# Substitutions in a minibinder against MraZ

The target is the transcriptional regulator MraZ from Alteromonadaceae.

Target sequence: MLRGSHSLTMDDKGRIAIPTRYRDLFQEESDGVVICTISVNQRCLMLYPLHEWEQVERKLIKLSDMDPQQSRVKRLLLGNANEAEIDKKNGRLLIPAPLRNYARMQKQLLLSGRINKFEIWAQEEWDKQMEDDILAMQSPDSELSPALQGLSL

Starting binder: GTITILITFYTTIIINNIQQQQQQEEEDEDLDDAEVAEEAAAAAADIAELLAALANVNDDEELWLAIREFKRRRRQRRRLRRLRRRLRRQ

A model of the two together, with the target as the first chain:
């Protein structure tokens, strides 16, 4: 499972080093293959091990091309999906320039574990998102969705 | 109908990704003219294989499986070409 937050620095060519504790997991479960695509809800990227991406892709294929919103999600997620391999020697991964531009990446990045994937954020975008999320949860008008009701936090 | 639209959409995306990966490989590995020609021929062969694999697909499950198997085979071929190139350069 992919958990926690990890500060990263991107190099001049757009490469990041995958945290060492996850490199063996990616090699054993996905043969070192990852898929990077955009998030449609936030200015970040999603990084999936191959086996997890295949499950997501299978679901995306079943969305209706006749529904405008479903078609848009398919186009955005599949159209921006980039398959890459983590370098076995140094654990580095290249993020293509179009994806870096979408996420407004500079040198300082944050890798956020989301169980079956990582999110890759520009540090500044992460900080803004966390502040906004905190303010939204503290709003007097906020309502918990049904899935959140009943959770013991 | 609907499957034809999906096939066309996936074909376009995959071809674009093949071409982008070829361009990235040329820059990252400092390929010479012969190596560039080899990668271009491989990309063309990959595209021809993709089109053949999708020619008889009739539903989204067949499409999914065909794409997955195509990507698996292509990945193995690319890894072998990179290994051979690195061994020649030693």
């Amino acid at each position: 499972m992919l958990r926690g937050s990890h500060s990263l620095t991107m190099d001049d060519k757009g490469r990041i080093a995958i945290p060492t504790r996850y490199r063996d997991l990616f090699q054993e479960e996905s043969d070192g293959v990852v898929i990077c695509t955009i998030s449609v809800n936030q200015r970040c990227l999603m990084l999936y091990p191959l086996h997890e991406w295949e499950q997501v892709e299978r679901k995306l294929i079943k969305l209706s091309d006749m529904d405008p919103q479903q078609s848009r999600v398919k186009r955005l997620l599949l159209g921006n999906a980039n398959e890459a391999e983590i370098d076995k020697k140094n654990g580095r991964l290249l993020i293509p320039a179009p994806l870096r531009n979408y996420a407004r990446m500079q040198k300082q990045l944050l890798l956020s574990g989301r169980i079956n994937k990582f999110e890759i954020w520009a540090q500044e975008e992460w900080d803004k998102q966390m502040e906004d999320d905190i303010l939204a949860m503290q709003s007097p008008d906020s309502e918990l969705s049904p899935a959140l009701q009943g959770l013991s936090l | 109908g609907t499957i034809t639209i999906l096939i066309t959409f996936y074909t376009t995306i995959i071809i674009n990704n093949i071409q982008q990966q070829q361009q990235q490989e040329e820059e990252d590995e400092d390929l010479d003219d012969a190596e560039v020609a080899e990668e271009a021929a491989a990309a063309a062969a990959d595209i021809a294989e993709l089109l053949a694999a999708l020619a008889n697909v009739n539903d989204d499950e067949e499409l999914w499986l065909a794409i997955r198997e195509f990507k698996r085979r292509r990945r193995q071929r690319r890894r072998l070409r990179r290994l051979r190139r690195r061994l020649r350069r030693q």

Every structure here is a model, and every verdict on binding is a prediction drawn from a modeled interface rather than a measurement.

## 1. Y10F

Y10F lowered predicted affinity. In the binder's first helix, Tyr10 had rested against the target's Glu57, Ile61 and Leu78. Phenylalanine, which lacks the hydroxyl, kept the hydrophobic partners but lost Glu57, perhaps explaining the drop. The starting design remained the incumbent.

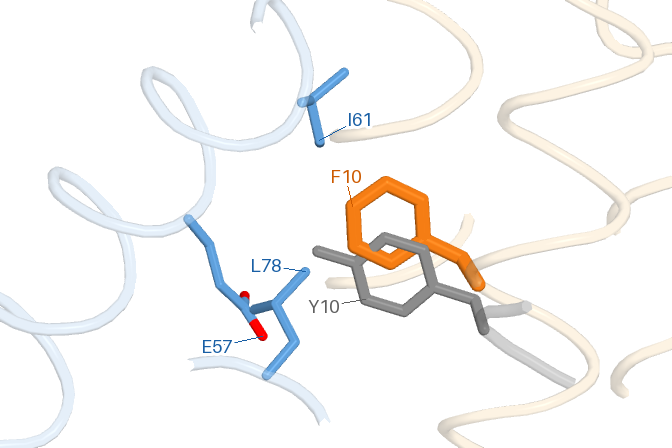
Y10F beside target Glu57, Ile61 and Leu78, with the old side chain gray, the new one orange and target residues blue. In every panel, a dashed line is a polar contact in that particular model; a bond that most other predictions lack is treated as absent in the text.

## 2. I5R/I13P/D60L/R82M

This candidate ranked lower and could not be placed reliably on MraZ. The original residues had touched target Asp65, Gly79, Ile61 and Glu85, respectively, the last through a salt bridge. Proline may have disrupted the first helix, but no substitution was isolated.

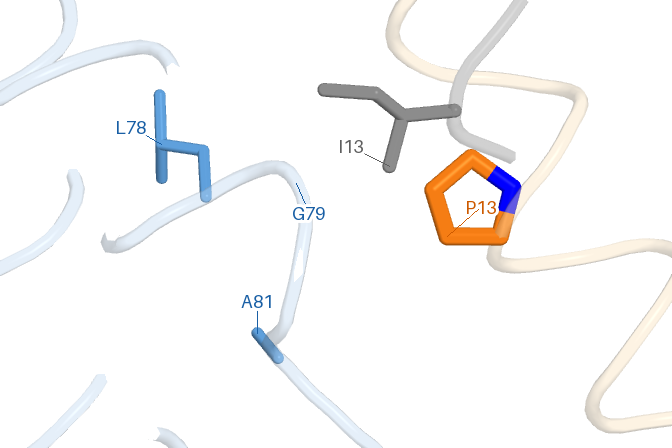
I13P near target Leu78, Gly79 and Ala81.

## 3. W64N

With W64N, predicted affinity fell steeply. Trp64, in the binder's third helix, had lain across the target's Glu54, Glu57, Arg58 and Ile61. Asparagine probably offered too little surface to cover that helical face, and no dependable binding mode emerged.

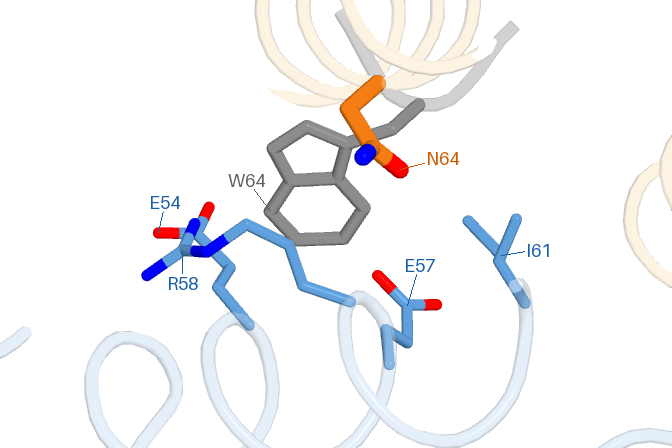
W64N with target Glu54, Glu57, Arg58 and Ile61.

## 4. K71S

K71S was predicted to diminish binding. The binder's Lys71 had formed a salt bridge with target Glu57, whereas the short, neutral serine only grazed target Glu83. Binder Trp64 also lost its packing against Glu54, so the lysine may have helped seat the third helix.

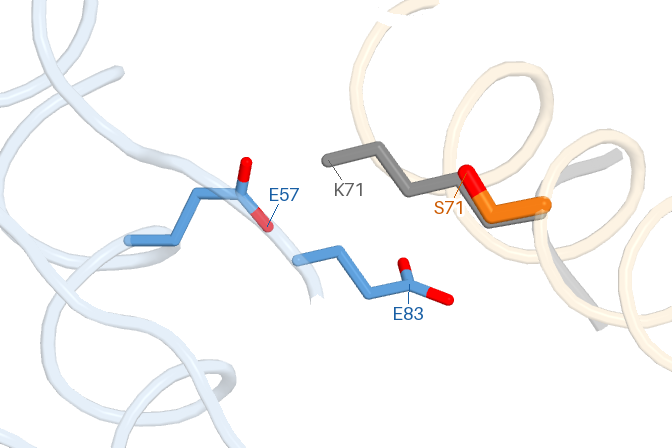
K71S with target Glu57 and Glu83.

## 5. L6A/F9M/R68M/R79A

Predicted affinity barely moved with these substitutions, and the incumbent stayed. Binder position 6 remained marginal, Met9 kept the target's Arg75 while trading Leu78 for Lys74, and Met68 still touched target Glu54. Ala79 gave up the arginine's salt bridges to target Asp31 and Glu85. Those bridges may have been dispensable, or their loss offset by the other changes.

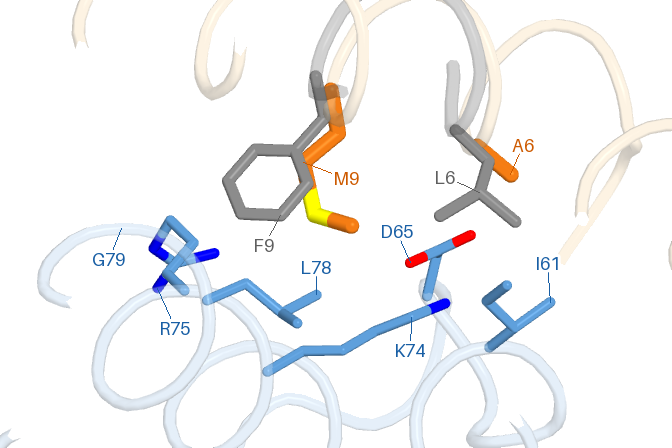
F9M and L6A near target Ile61, Asp65, Lys74, Arg75 and Leu78.

## 6. R75I

R75I ranked about level with the incumbent and was not kept. Isoleucine preserved the binder arginine's packing on target Val33 but not its salt bridge to Glu83. The binder shifted, and its Phe9 reached target Trp53 and Glu57 while its Tyr10 left Ile61 and Leu78. Gains and losses may have balanced.

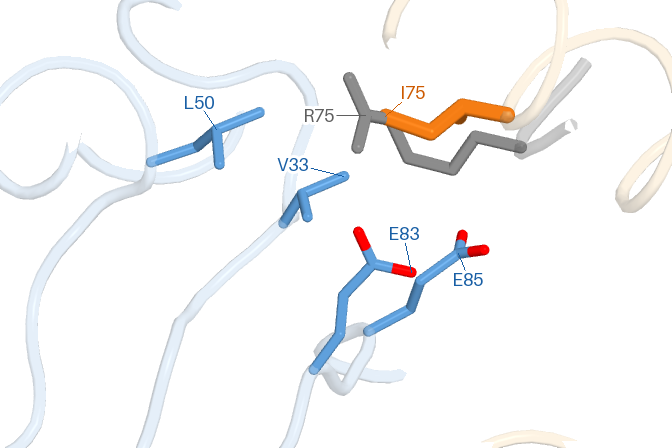
R75I with target Val33, Leu50, Glu83 and Glu85.

## 7. R75V

R75V was predicted to destabilize the complex severely, and its placement was uncertain. Like isoleucine, valine could not pair with target Glu83. Being shorter, it may also have failed to reach target Val33.

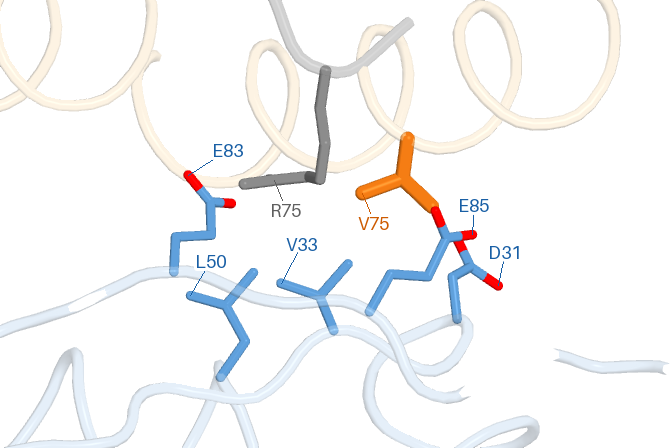
R75V near target Asp31, Val33, Leu50, Glu83 and Glu85.

## 8. R75Y

Predicted affinity decreased sharply with R75Y, again without a credible docked arrangement. Tyrosine is larger than isoleucine, so size alone was not enough. Its rigid, uncharged ring may have fitted poorly beside target Val33, where flexible arginine and aliphatic isoleucine had both been accommodated.

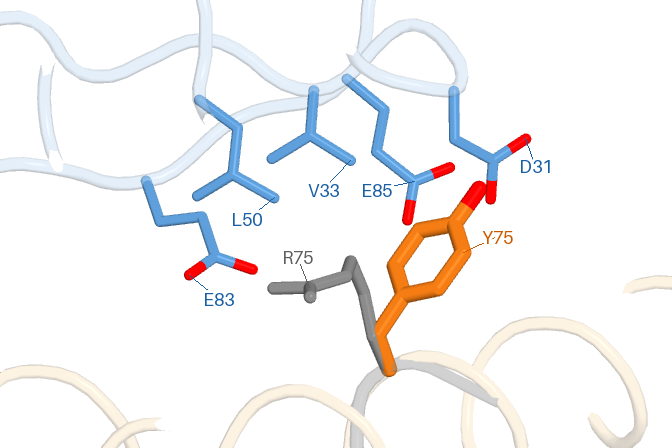
R75Y laid onto the earlier design's pose, near target Val33, Leu50, Glu83 and Glu85.

## 9. Y10G

Y10G increased predicted affinity and became the incumbent. Glycine surrendered the tyrosine's packing and merely brushed target Asp65, but the binder settled differently. Its Leu63 met target Ile61 and its Asp60 moved from Ile61 to Lys62, although its Phe9 left Leu78 and its Trp64 left Glu57. Either aromatic ring at position 10 may have obstructed this arrangement.

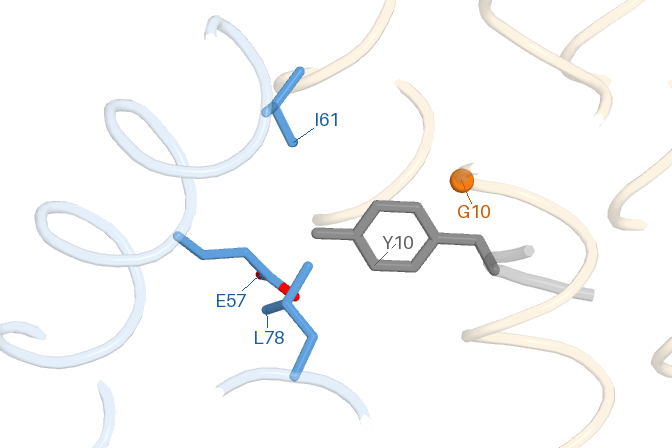
Y10G with target Glu57, Ile61 and Leu78.

## 10. W64H

W64H ranked far lower. In the new incumbent, Trp64 hydrogen-bonded to the backbone of target Glu54 and covered Glu54, Arg58 and Ile61. Histidine also has a ring NH, but probably lacked the indole's reach and hydrophobic area, and the modeled complex was unreliable.

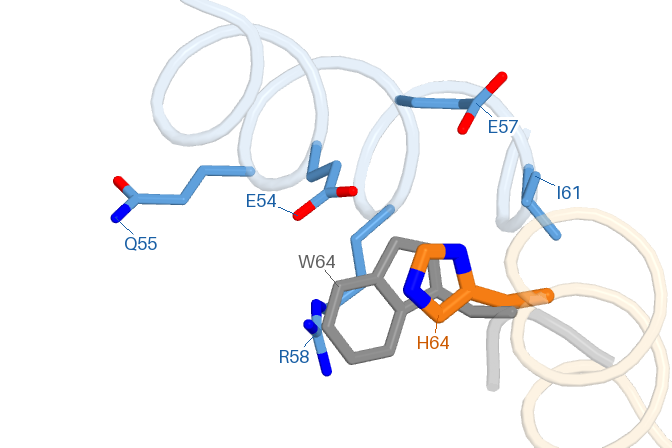
W64H with target Glu54, Glu57, Arg58 and Ile61.

## 11. G10T

Predicted affinity rose with G10T, which was carried forward. Where glycine had made almost no contact, threonine hydrogen-bonded to target Lys74. Binder Ile13 also met Lys74, Trp64 regained target Glu57, and binder Arg75 packed against Glu83. A small hydroxyl-bearing side chain apparently added a polar link without restoring aromatic bulk.

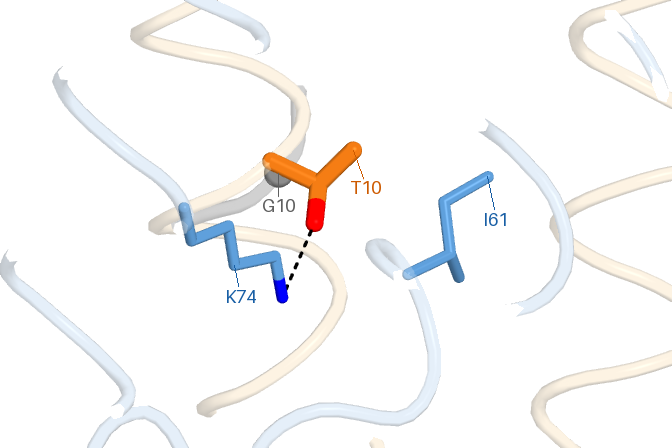
G10T with target Ile61 and Lys74.

## 12. W64K

W64K was predicted to diminish binding greatly. Lysine might seem suited to the target's Glu54 and Glu57, but Arg58 lies there too, and a thin, flexible chain offers little of tryptophan's flat surface. As with asparagine and histidine, no convincing complex resulted.

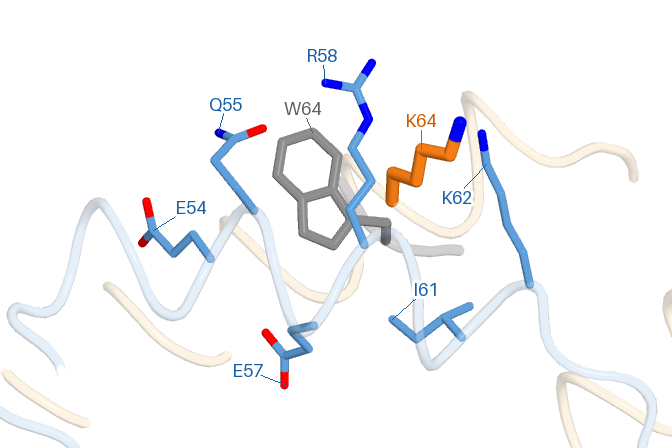
W64K laid onto the earlier design's pose, near target Glu54, Glu57, Arg58 and Ile61.

## 13. K71E

K71E caused a large fall in predicted affinity. The salt bridge to target Glu57 vanished, and the new glutamate sat against the like-charged target Glu83. The binder shifted, its first helix losing contacts with target Asp65 and Lys74. Repulsion plausibly explains why reversing the charge cost more than removing it had with serine.

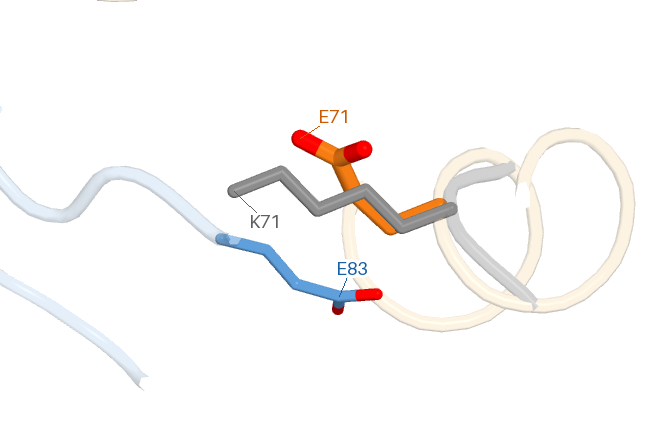
K71E beside target Glu83, with the old binder laid onto the new pose.

## 14. L6Q/Q24N/V36L/D60L

Together these substitutions were predicted to boost binding, making this candidate the incumbent. Leu6 had hydrogen-bonded to target Asp65 through its backbone; Gln6 instead packed against Asp65 and bonded to the backbone of target Leu63. Asn24 retained the contact with target Pro96 and added a hydrogen bond to Asn82. Leu60 lay against target Lys62, as aspartate had, and position 36 in the second helix stayed off the interface.

Elsewhere, binder Thr10 gained target Ile61, while Phe9 left target Arg75 and Ile13 left Lys74. The new hydrogen bonds may have helped, but credit belongs to the whole set.

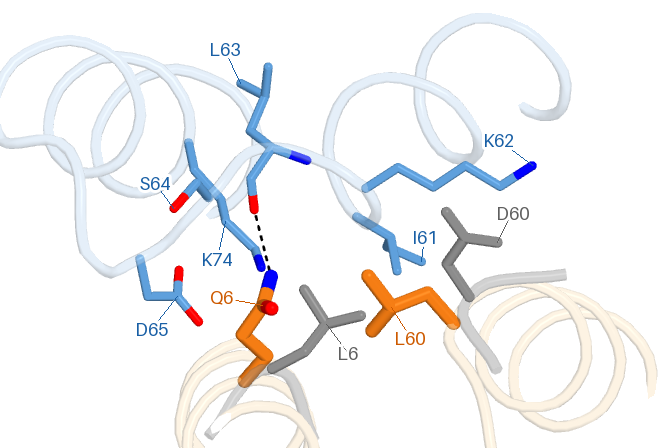
L6Q and D60L with target Ile61, Lys62, Leu63 and Asp65.

## 15. R68K

R68K left predicted affinity essentially unchanged and was not adopted. Lysine packed against target Glu54 as arginine had, and binder Leu60 picked up target Ile61. Methionine had kept the Glu54 contact too, suggesting that a long side chain sufficed for it.

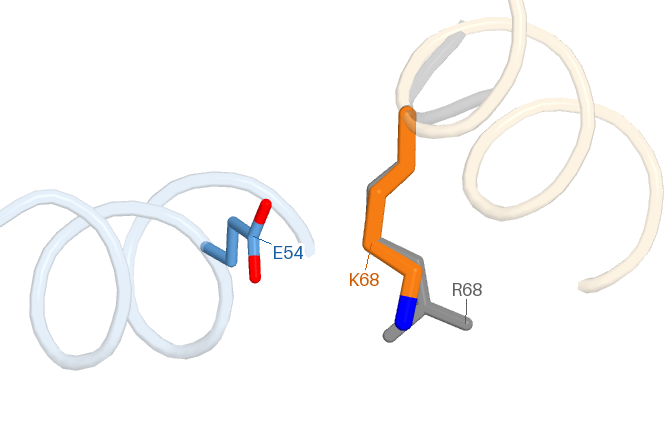
R68K beside target Glu54.

## 16. N17I

N17I was predicted to destabilize the complex substantially. The binder's Asn17 had hydrogen-bonded to the backbone of target Leu78, which an isoleucine side chain cannot do, and Ile17 found no lasting partner. The binder moved: its Gln6 and Phe9 left target Asp65, and its Thr8 bonded there instead. Asn17 probably held the first helix in register.

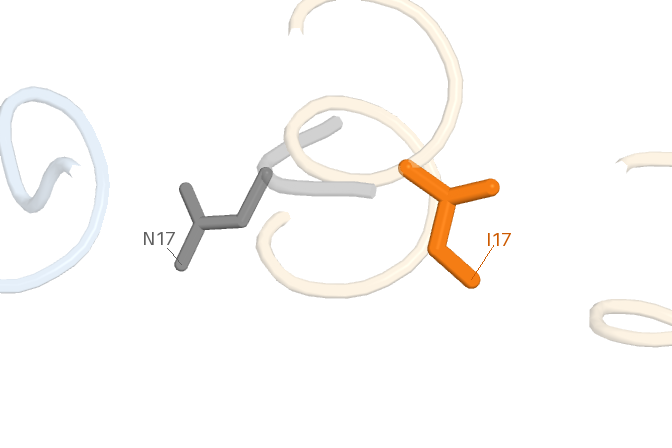
N17I, with the old binder laid onto the new pose and no target residue close enough to draw.

## 17. L60M/W64K/R75I/R79I

This combination ranked far lower, with no trustworthy placement. It removed the binder's tryptophan and both arginines that bridged to target Asp31, Glu83 and Glu85, and replaced the leucine beside Lys62. W64K had been very costly alone and could account for the result, though the others may have contributed.

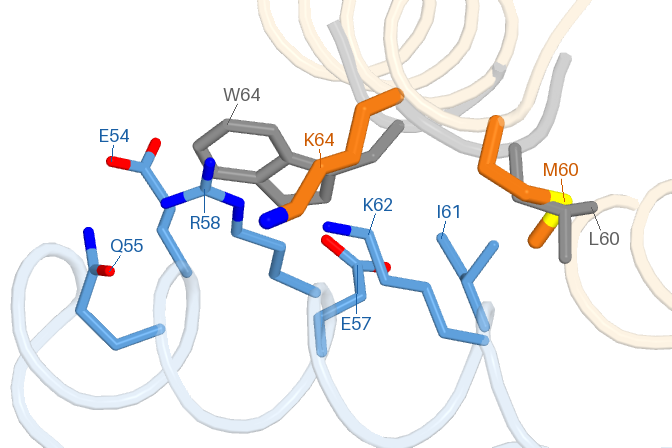
W64K and L60M laid onto the earlier design's pose, near target Glu54, Arg58, Ile61 and Lys62.

## 18. N17Q/N24D/L60Q/R75Y

Predicted affinity fell heavily with this set, and the binder's position was unresolved. The replaced residues had engaged the target's Leu78 backbone, Asn82, Lys62 and Glu83, respectively. R75Y had already been damaging alone, so the effects of the other substitutions remained unknown.

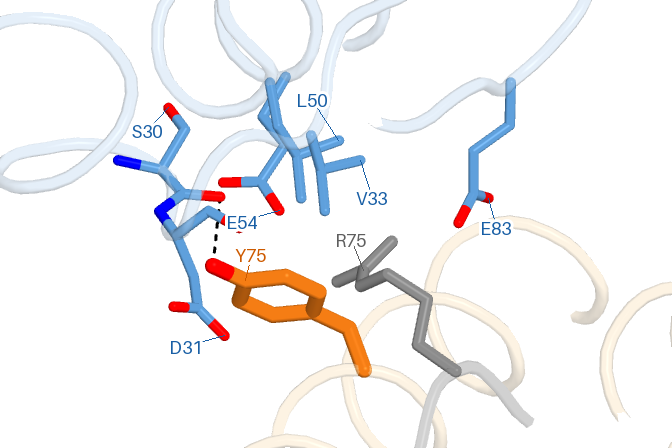
R75Y near target Asp31, Val33, Leu50 and Glu83.

## The resulting design

Candidate 14 was the best overall. It carried L6Q/Y10T/Q24N/V36L/D60L, ranked far higher than the starting binder and had a confidently predicted interface.

Final binder: GTITIQITFTTTIIINNIQQQQQNEEEDEDLDDAELAEEAAAAAADIAELLAALANVNDLEELWLAIREFKRRRRQRRRLRRLRRRLRRQ

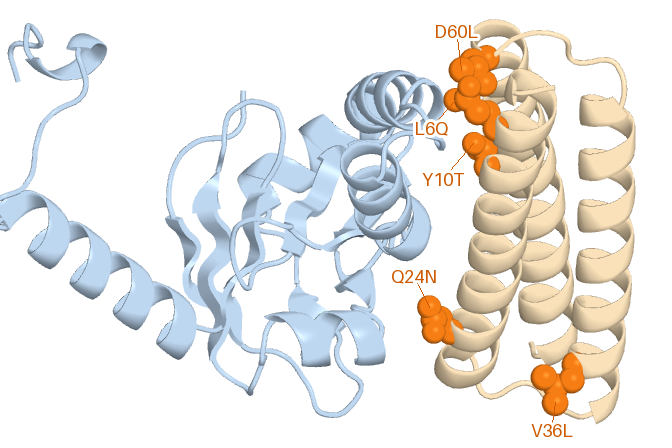
The whole final complex, with the target pale blue, the binder pale orange and side chains that differ from the start as orange spheres.

## What the predictions favor

On the binder's third helix, the predictions favor tryptophan at 64, spanning target Glu54, Glu57, Arg58 and Ile61, and lysine at 71, paired with Glu57. Arginine at 75 both packs against target Val33 and Leu50 and bridges to Glu83; isoleucine was a roughly equal alternative in the starting design. Position 68 accepts arginine or lysine. Binder Arg79 pairs with target Asp31 and Glu85, but its value was never isolated.

On the first helix, they favor compact polar residues: threonine at 10 for target Lys74 and asparagine at 17 for the Leu78 backbone. Binder Gln6, Asn24 and Leu60 are supported only as part of a group. Further salt bridges, from binder Asp28 to target Arg15 and binder Glu61 to target Arg58 and Lys62, went untested.

The predictions argue against an aromatic ring at binder position 10, isoleucine at 17, a smaller polar or charged residue at 64, a neutral serine or especially an acid at 71, and valine or tyrosine at 75.